Researcher: The target is the acyl-coenzyme A thioesterase PaaI-like protein from Solirubrobacter.

Target sequence: MRIEDHIVVPLDQTFDARYGLEYLEPTRARVTVTPAVLGADGTVQSGVYAAMAESIASTGTAVEVLPNGFIASGLNNSTHVVGAVREGALEAVATCRARGETEWLWDVEIGPPGGPVSAIATVAIAVRPKRV

Starting nanobody, numbered sequentially along its chain: QVQLQESGGGLVQPGGSLRLSCAASGFTVSDWYMYWVRQAPGEGREWVSVITSRGGTLYYADSVKGRFTIARDNVKNTLYLLMDSLKSDDTAVYYCAALDFKPKTRTMTFHWGQGTQVTVSS

Modeller: Every structure here, and every gain, loss or tie, is computed rather than measured.

Researcher: Is Y33I with L99F expected to increase the binder's affinity?

Modeller: No, a decrease is expected. In CDR1, Tyr33 hydrogen-bonds to target Glu25 and Thr27 and rests against Pro26, while CDR3's Leu99 touches target Val63. Isoleucine cannot make those bonds, and phenylalanine may crowd Val63. The variant has no reliable pose to confirm either idea, so the starting design remains the current lead.

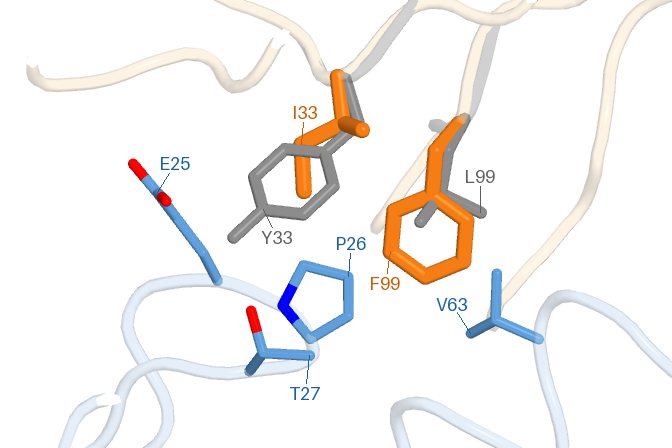
Y33I and L99F laid onto the earlier pose, with old side chains gray, new ones orange, and target Glu25, Pro26, Thr27 and Val63 blue. These views use one predicted model apiece and draw its polar contacts as dashes; only those that persist from model to model count as bonds in the text.

Researcher: Are Y33A, S53L, T105A and R106S likely to make the binder stickier?

Modeller: No, likely less sticky. The edits remove the groups on Tyr33 and Ser53 that hydrogen-bond to target Glu25. They also remove Arg106, which forms a salt bridge with target Asp16 and lies against Leu11 and Tyr23. Thr105 only grazes target Leu11. The new pose is uncertain, but losing so much polar pairing is a plausible cause.

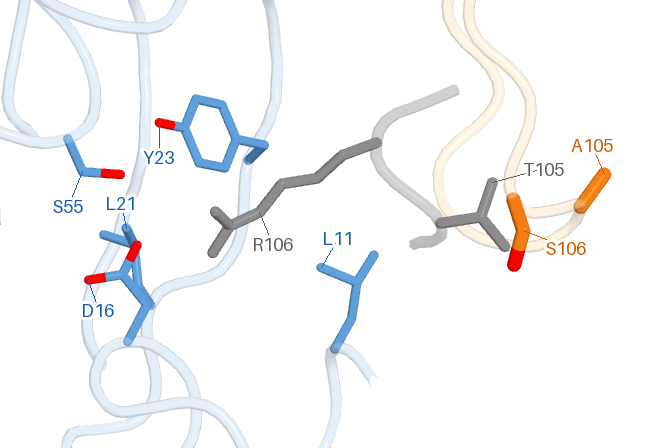
R106S and T105A laid onto the earlier pose, near target Leu11, Asp16 and Tyr23.

Researcher: If T57S and M108Y were made, would binding suffer?

Modeller: No, predicted binding improves, and this design becomes the current lead. In CDR3, Met108 touches target Val63, whereas tyrosine's broad ring also reaches Ile3. The binder's Tyr35 gains contact with target Glu64. Ser57 brushes target Thr95, where threonine has no steady partner. The added nonpolar contact at 108 may help, but the edits are not separated.

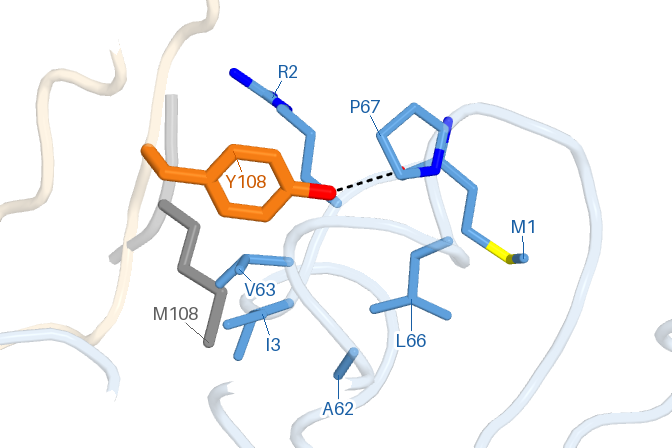
M108Y near target Met1, Ile3, Val63 and Pro67.

Researcher: Is the F101T variant worth synthesizing for tighter binding?

Modeller: No, it is predicted to bind far worse. CDR3's Phe101 nestles among target Tyr23, Glu25, Pro26 and Thr59, and with threonine no dependable pose emerges. As this is a single edit, it suggests that the ring's fit matters greatly and that a small polar side chain cannot replace it.

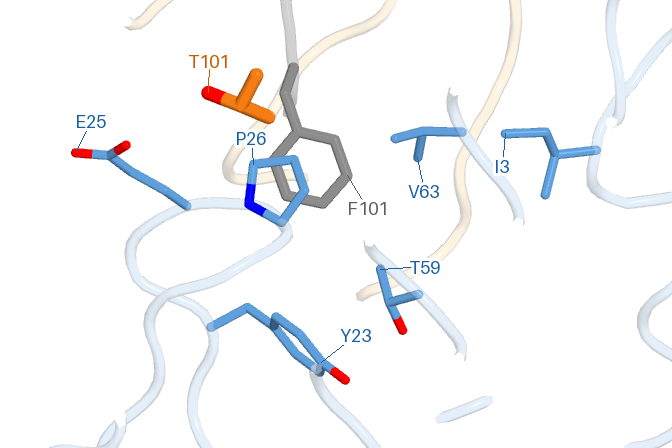
F101T among target Tyr23, Glu25, Pro26 and Thr59.

Researcher: Would Y35F, Y59W, P103L and F110L be a step backward?

Modeller: Yes, predicted binding worsens sharply. In the current lead, Tyr35 meets target Glu64, Tyr59 meets target Arg99, Pro103 meets target Tyr23 and Leu24, and Phe110 meets target Val63. Replacing the rigid proline might loosen CDR3, but the variant cannot be placed reliably, and no single edit can be blamed.

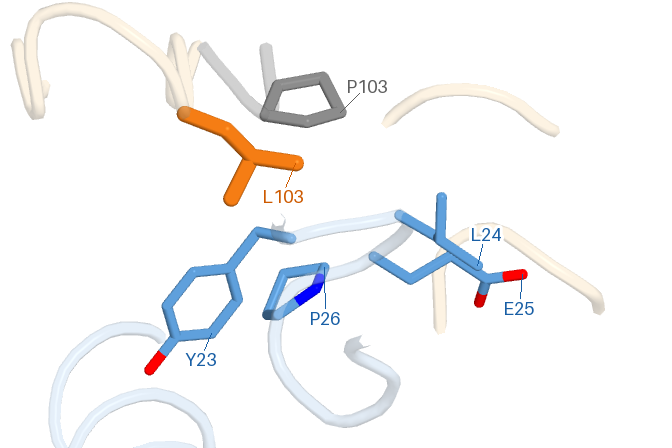
P103L beside target Tyr23, Leu24, Glu25 and Pro26.

Researcher: Are Y33L, L58Y, Y59D and R106F expected to increase affinity?

Modeller: No, a large decrease is expected. Leucine cannot reproduce Tyr33's hydrogen bonds, nor phenylalanine Arg106's salt bridge to target Asp16. Aspartate could in principle pair with target Arg99, but it gives up the Tyr59 ring resting there. Leu58 has no steady contact to lose. Without a trustworthy pose, these explanations are inferences.

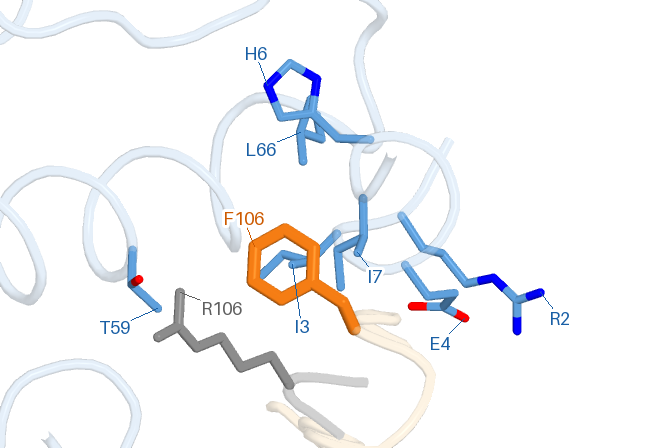
R106F laid onto the earlier pose, near target Ile3, Glu4, Ile7 and Thr59.

Researcher: Are R54E, L99W, F101N and R106G likely to make it stickier?

Modeller: No, it is predicted to be far less sticky. CDR2's Arg54 pairs with target Glu25 but sits near Arg28, so reversing its charge may swap one repulsion for another. Tryptophan may overfill Leu99's space by target Pro26 and Val63. The Phe101 ring and Arg106 salt bridge also go, and no convincing pose remains.

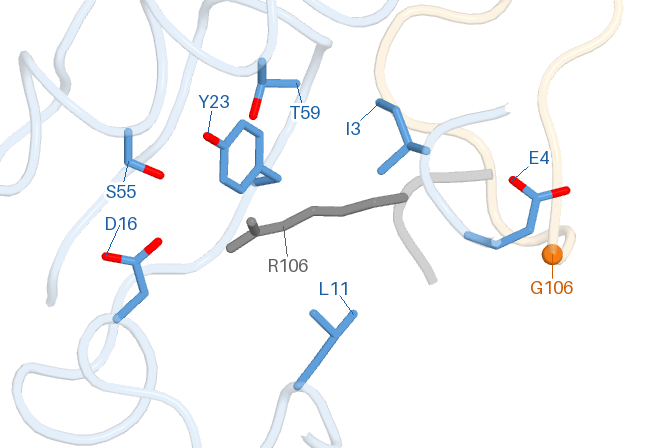
R106G laid onto the earlier pose, near target Leu11, Asp16 and Tyr23.

Researcher: If S53R and F101Y were made, would binding suffer?

Modeller: Yes, predicted binding suffers badly. Ser53 only skims target Glu25 in the current lead, and arginine is much bulkier. Tyrosine keeps the ring at 101 but adds a hydroxyl that may not fit among target Tyr23, Pro26 and Thr59. The pose is unresolved, and either edit could be responsible.

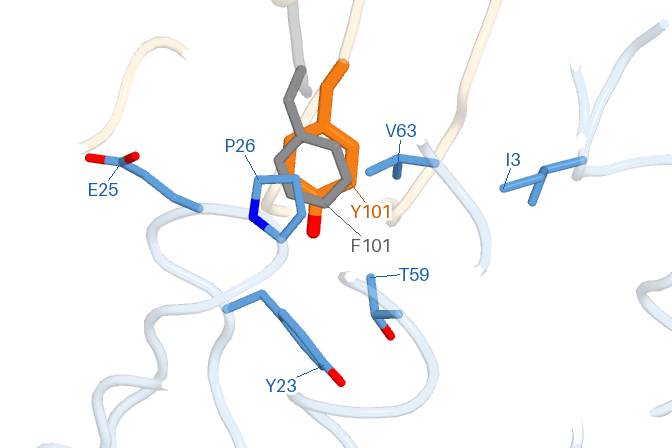
F101Y among target Tyr23, Glu25, Pro26 and Thr59.

Researcher: Is a design with Y35R, R54L, R106P and Y108R worth synthesizing?

Modeller: No, it is expected to bind far worse. It removes the arginines that pair with target Glu25 and Asp16, along with the rings against target Glu64, Ile3 and Val63. No reliable pose results. Proline may distort CDR3, and a charge at 108 seems poorly suited to nonpolar neighbours.

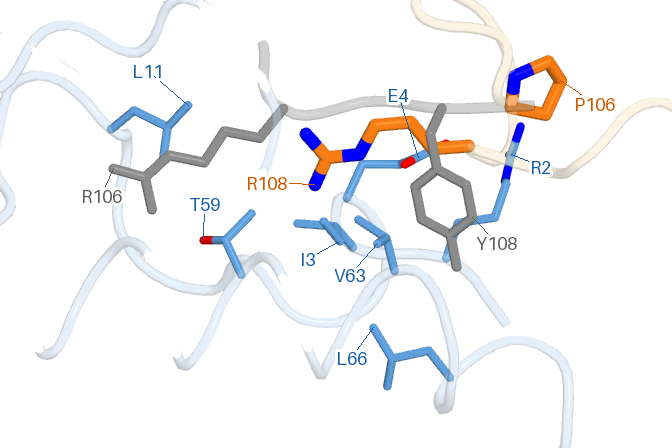
R106P and Y108R laid onto the earlier pose, near target Ile3, Leu11 and Val63.

Researcher: Would R106F with Y108L be a step backward?

Modeller: Yes, modelled binding falls steeply. Arg106 offers both a hydrocarbon stem for target Leu11 and Tyr23 and a charge for Asp16, while phenylalanine offers only nonpolar surface. Leucine may also cover target Ile3 and Val63 less well than Tyr108. With paired edits and an uncertain pose, their shares are unknown.

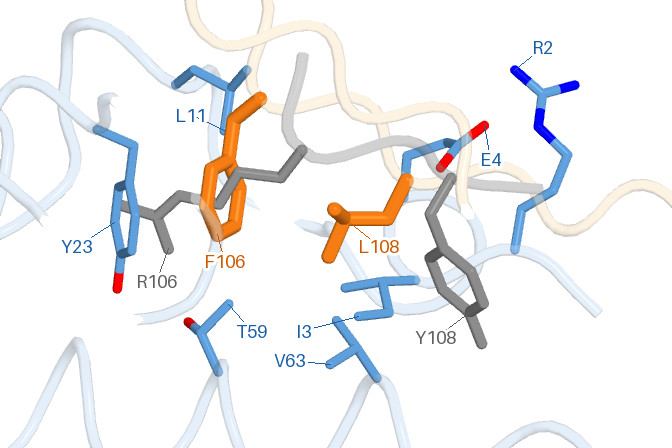
R106F and Y108L near target Ile3, Leu11, Tyr23 and Val63.

Researcher: Is P103L with T105W expected to increase affinity?

Modeller: No, a large decrease is expected. Pro103 sits against target Tyr23 and Leu24, and Thr105 lightly touches target Ile7 and Leu11. The variant finds no settled pose, perhaps because this stretch of CDR3 needs proline's shape or lacks room for larger side chains.

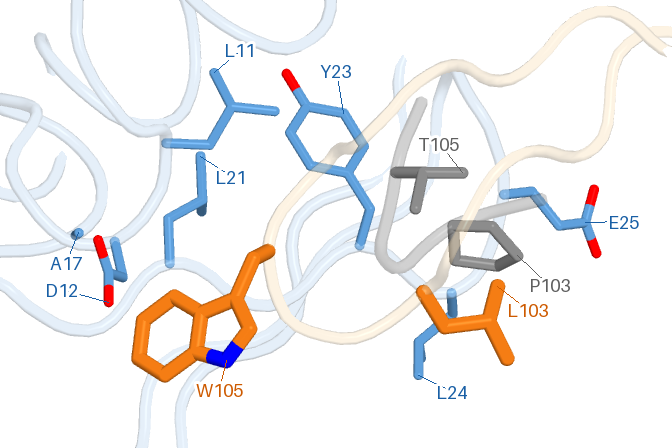
P103L and T105W near target Leu11, Tyr23 and Leu24.

Researcher: Is F110Y likely to make the binder stickier?

Modeller: Yes, it is predicted to be stickier, and it becomes the current lead. Tyrosine keeps Phe110's contact with target Val63, hydrogen-bonds to that residue's backbone and reaches Pro67. The binder's Tyr108 also gains contact with target Met1. The only addition is a hydroxyl, which appears to find a polar partner without sacrificing the ring's packing.

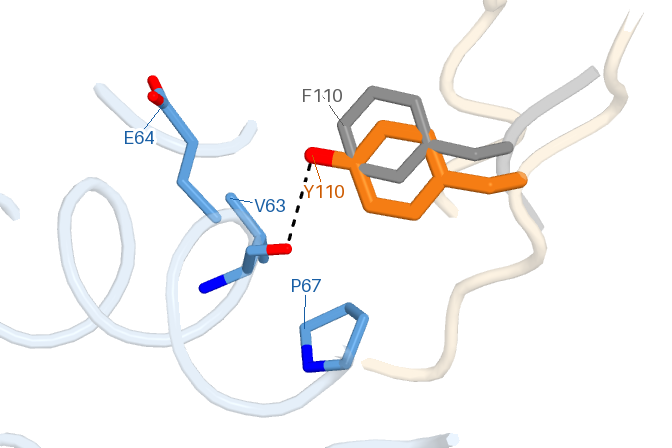
F110Y beside target Val63, Glu64 and Pro67.

Researcher: If L58T were made, would binding suffer?

Modeller: No, it is predicted to hold steady, and the current lead stays. Neither side chain at this CDR2 position contacts the target consistently, yet the pose shifts. Tyr33 trades target Glu25 for Val63, Tyr35 hydrogen-bonds to the Val63 backbone, and the binder's Leu4 replaces Tyr108 in packing against target Met1. These changes may roughly cancel.

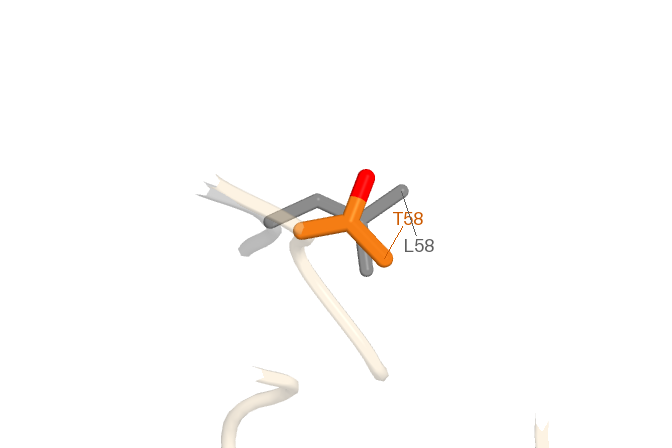
L58T with the old binder laid onto the new pose, and no target residue close enough to draw.

Researcher: Is W32R with Y108M worth synthesizing for tighter binding?

Modeller: No, it is predicted to bind worse. Tyr108 hydrogen-bonds to the target's Met1 backbone and lies against Met1, Arg2, Ile3, Val63 and Pro67, while methionine keeps only Ile3 and Val63. As the pose shifts, Tyr33 loses target Glu25 and Tyr35 loses target Glu64, although Arg54 gains packing against Glu25. Position 32 has no steady contact either way, so the reduced coverage at 108 is a plausible cause.

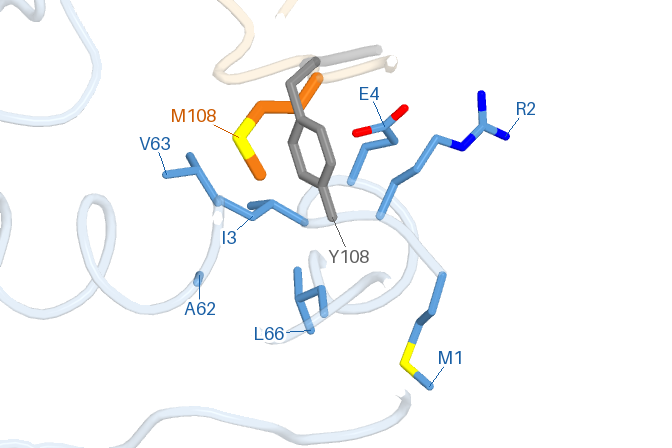
Y108M near target Met1, Arg2, Ile3 and Val63.

Researcher: Would W32R, L58T, T107I and Y108M together be a step backward?

Modeller: No, they are a predicted step forward, and all are kept. Thr107 touches target Glu4, whereas isoleucine finds the nonpolar Ile7. Met108 leaves the target's N-terminus and settles among the helix residues Thr59, Ala62, Val63 and Leu66. Arg32 and Thr58 still have no steady contacts.

In the shifted pose, Tyr33 gives up hydrogen bonds to target Glu25 and Thr27 and meets Val63. Tyr35 hydrogen-bonds to the Val63 backbone, and framework Trp47 makes a backbone hydrogen bond to target Asn68. T107I is the only edit not seen before and may help methionine find this seat, but it is never isolated, so the gain belongs to the combination.

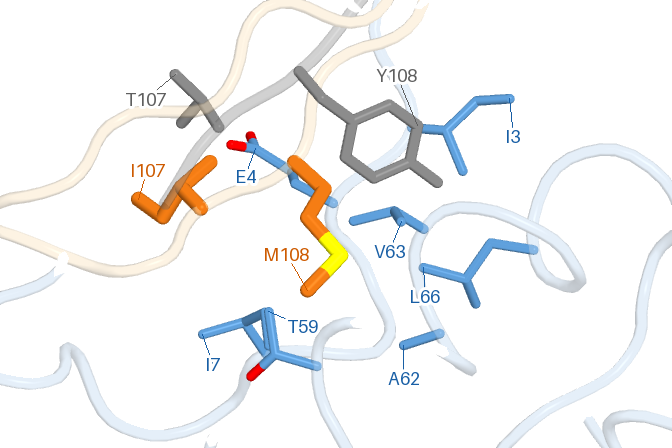
Y108M and T107I near target Glu4, Ile7, Thr59, Ala62, Val63 and Leu66.

Researcher: Which design is best overall?

Modeller: That one, which differs from the start by W32R, T57S, L58T, T107I and F110Y, with position 108 back at methionine. It is predicted to bind far better than the starting nanobody, with moderate confidence in its interface.

Final sequence: QVQLQESGGGLVQPGGSLRLSCAASGFTVSDRYMYWVRQAPGEGREWVSVITSRGGSTYYADSVKGRFTIARDNVKNTLYLLMDSLKSDDTAVYYCAALDFKPKTRIMTYHWGQGTQVTVSS

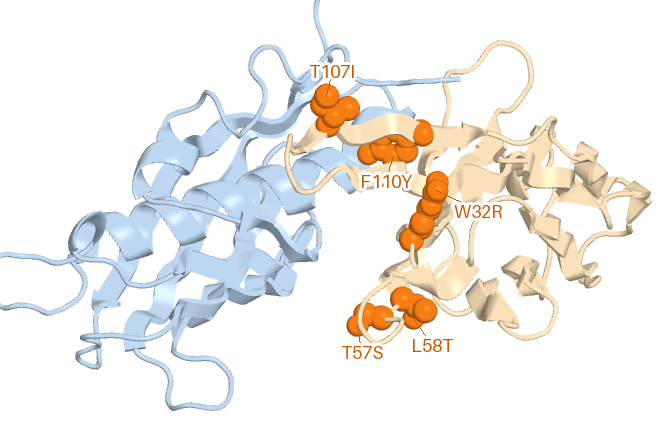
The whole final complex, with the target pale blue, the binder pale orange and side chains that differ from the start as orange spheres.

Researcher: What does this target want from a binder?

Modeller: The predictions favor an interface carried mainly by CDR3. Single edits give the clearest support for phenylalanine at 101, among target Tyr23, Glu25, Pro26 and Thr59, and for tyrosine at 110, where it packs against the helix and bonds to the Val63 backbone.

Combined edits suggest keeping Arg106 for target Asp16, Pro103 beside target Tyr23, and nonpolar surface at 107 and 108 for target Ile7 and the Val63 region. Whether tyrosine or methionine suits 108 seems to depend on the accompanying edits and the pose. Outside CDR3, the favored designs retain tyrosines at 33, 35 and 59 and Arg54 beside target Glu25, although Tyr33's particular hydrogen bonds appear expendable.

The predictions disfavor a small polar residue at 101, as well as combinations that remove Arg106, replace Pro103 or strip several established contacts at once.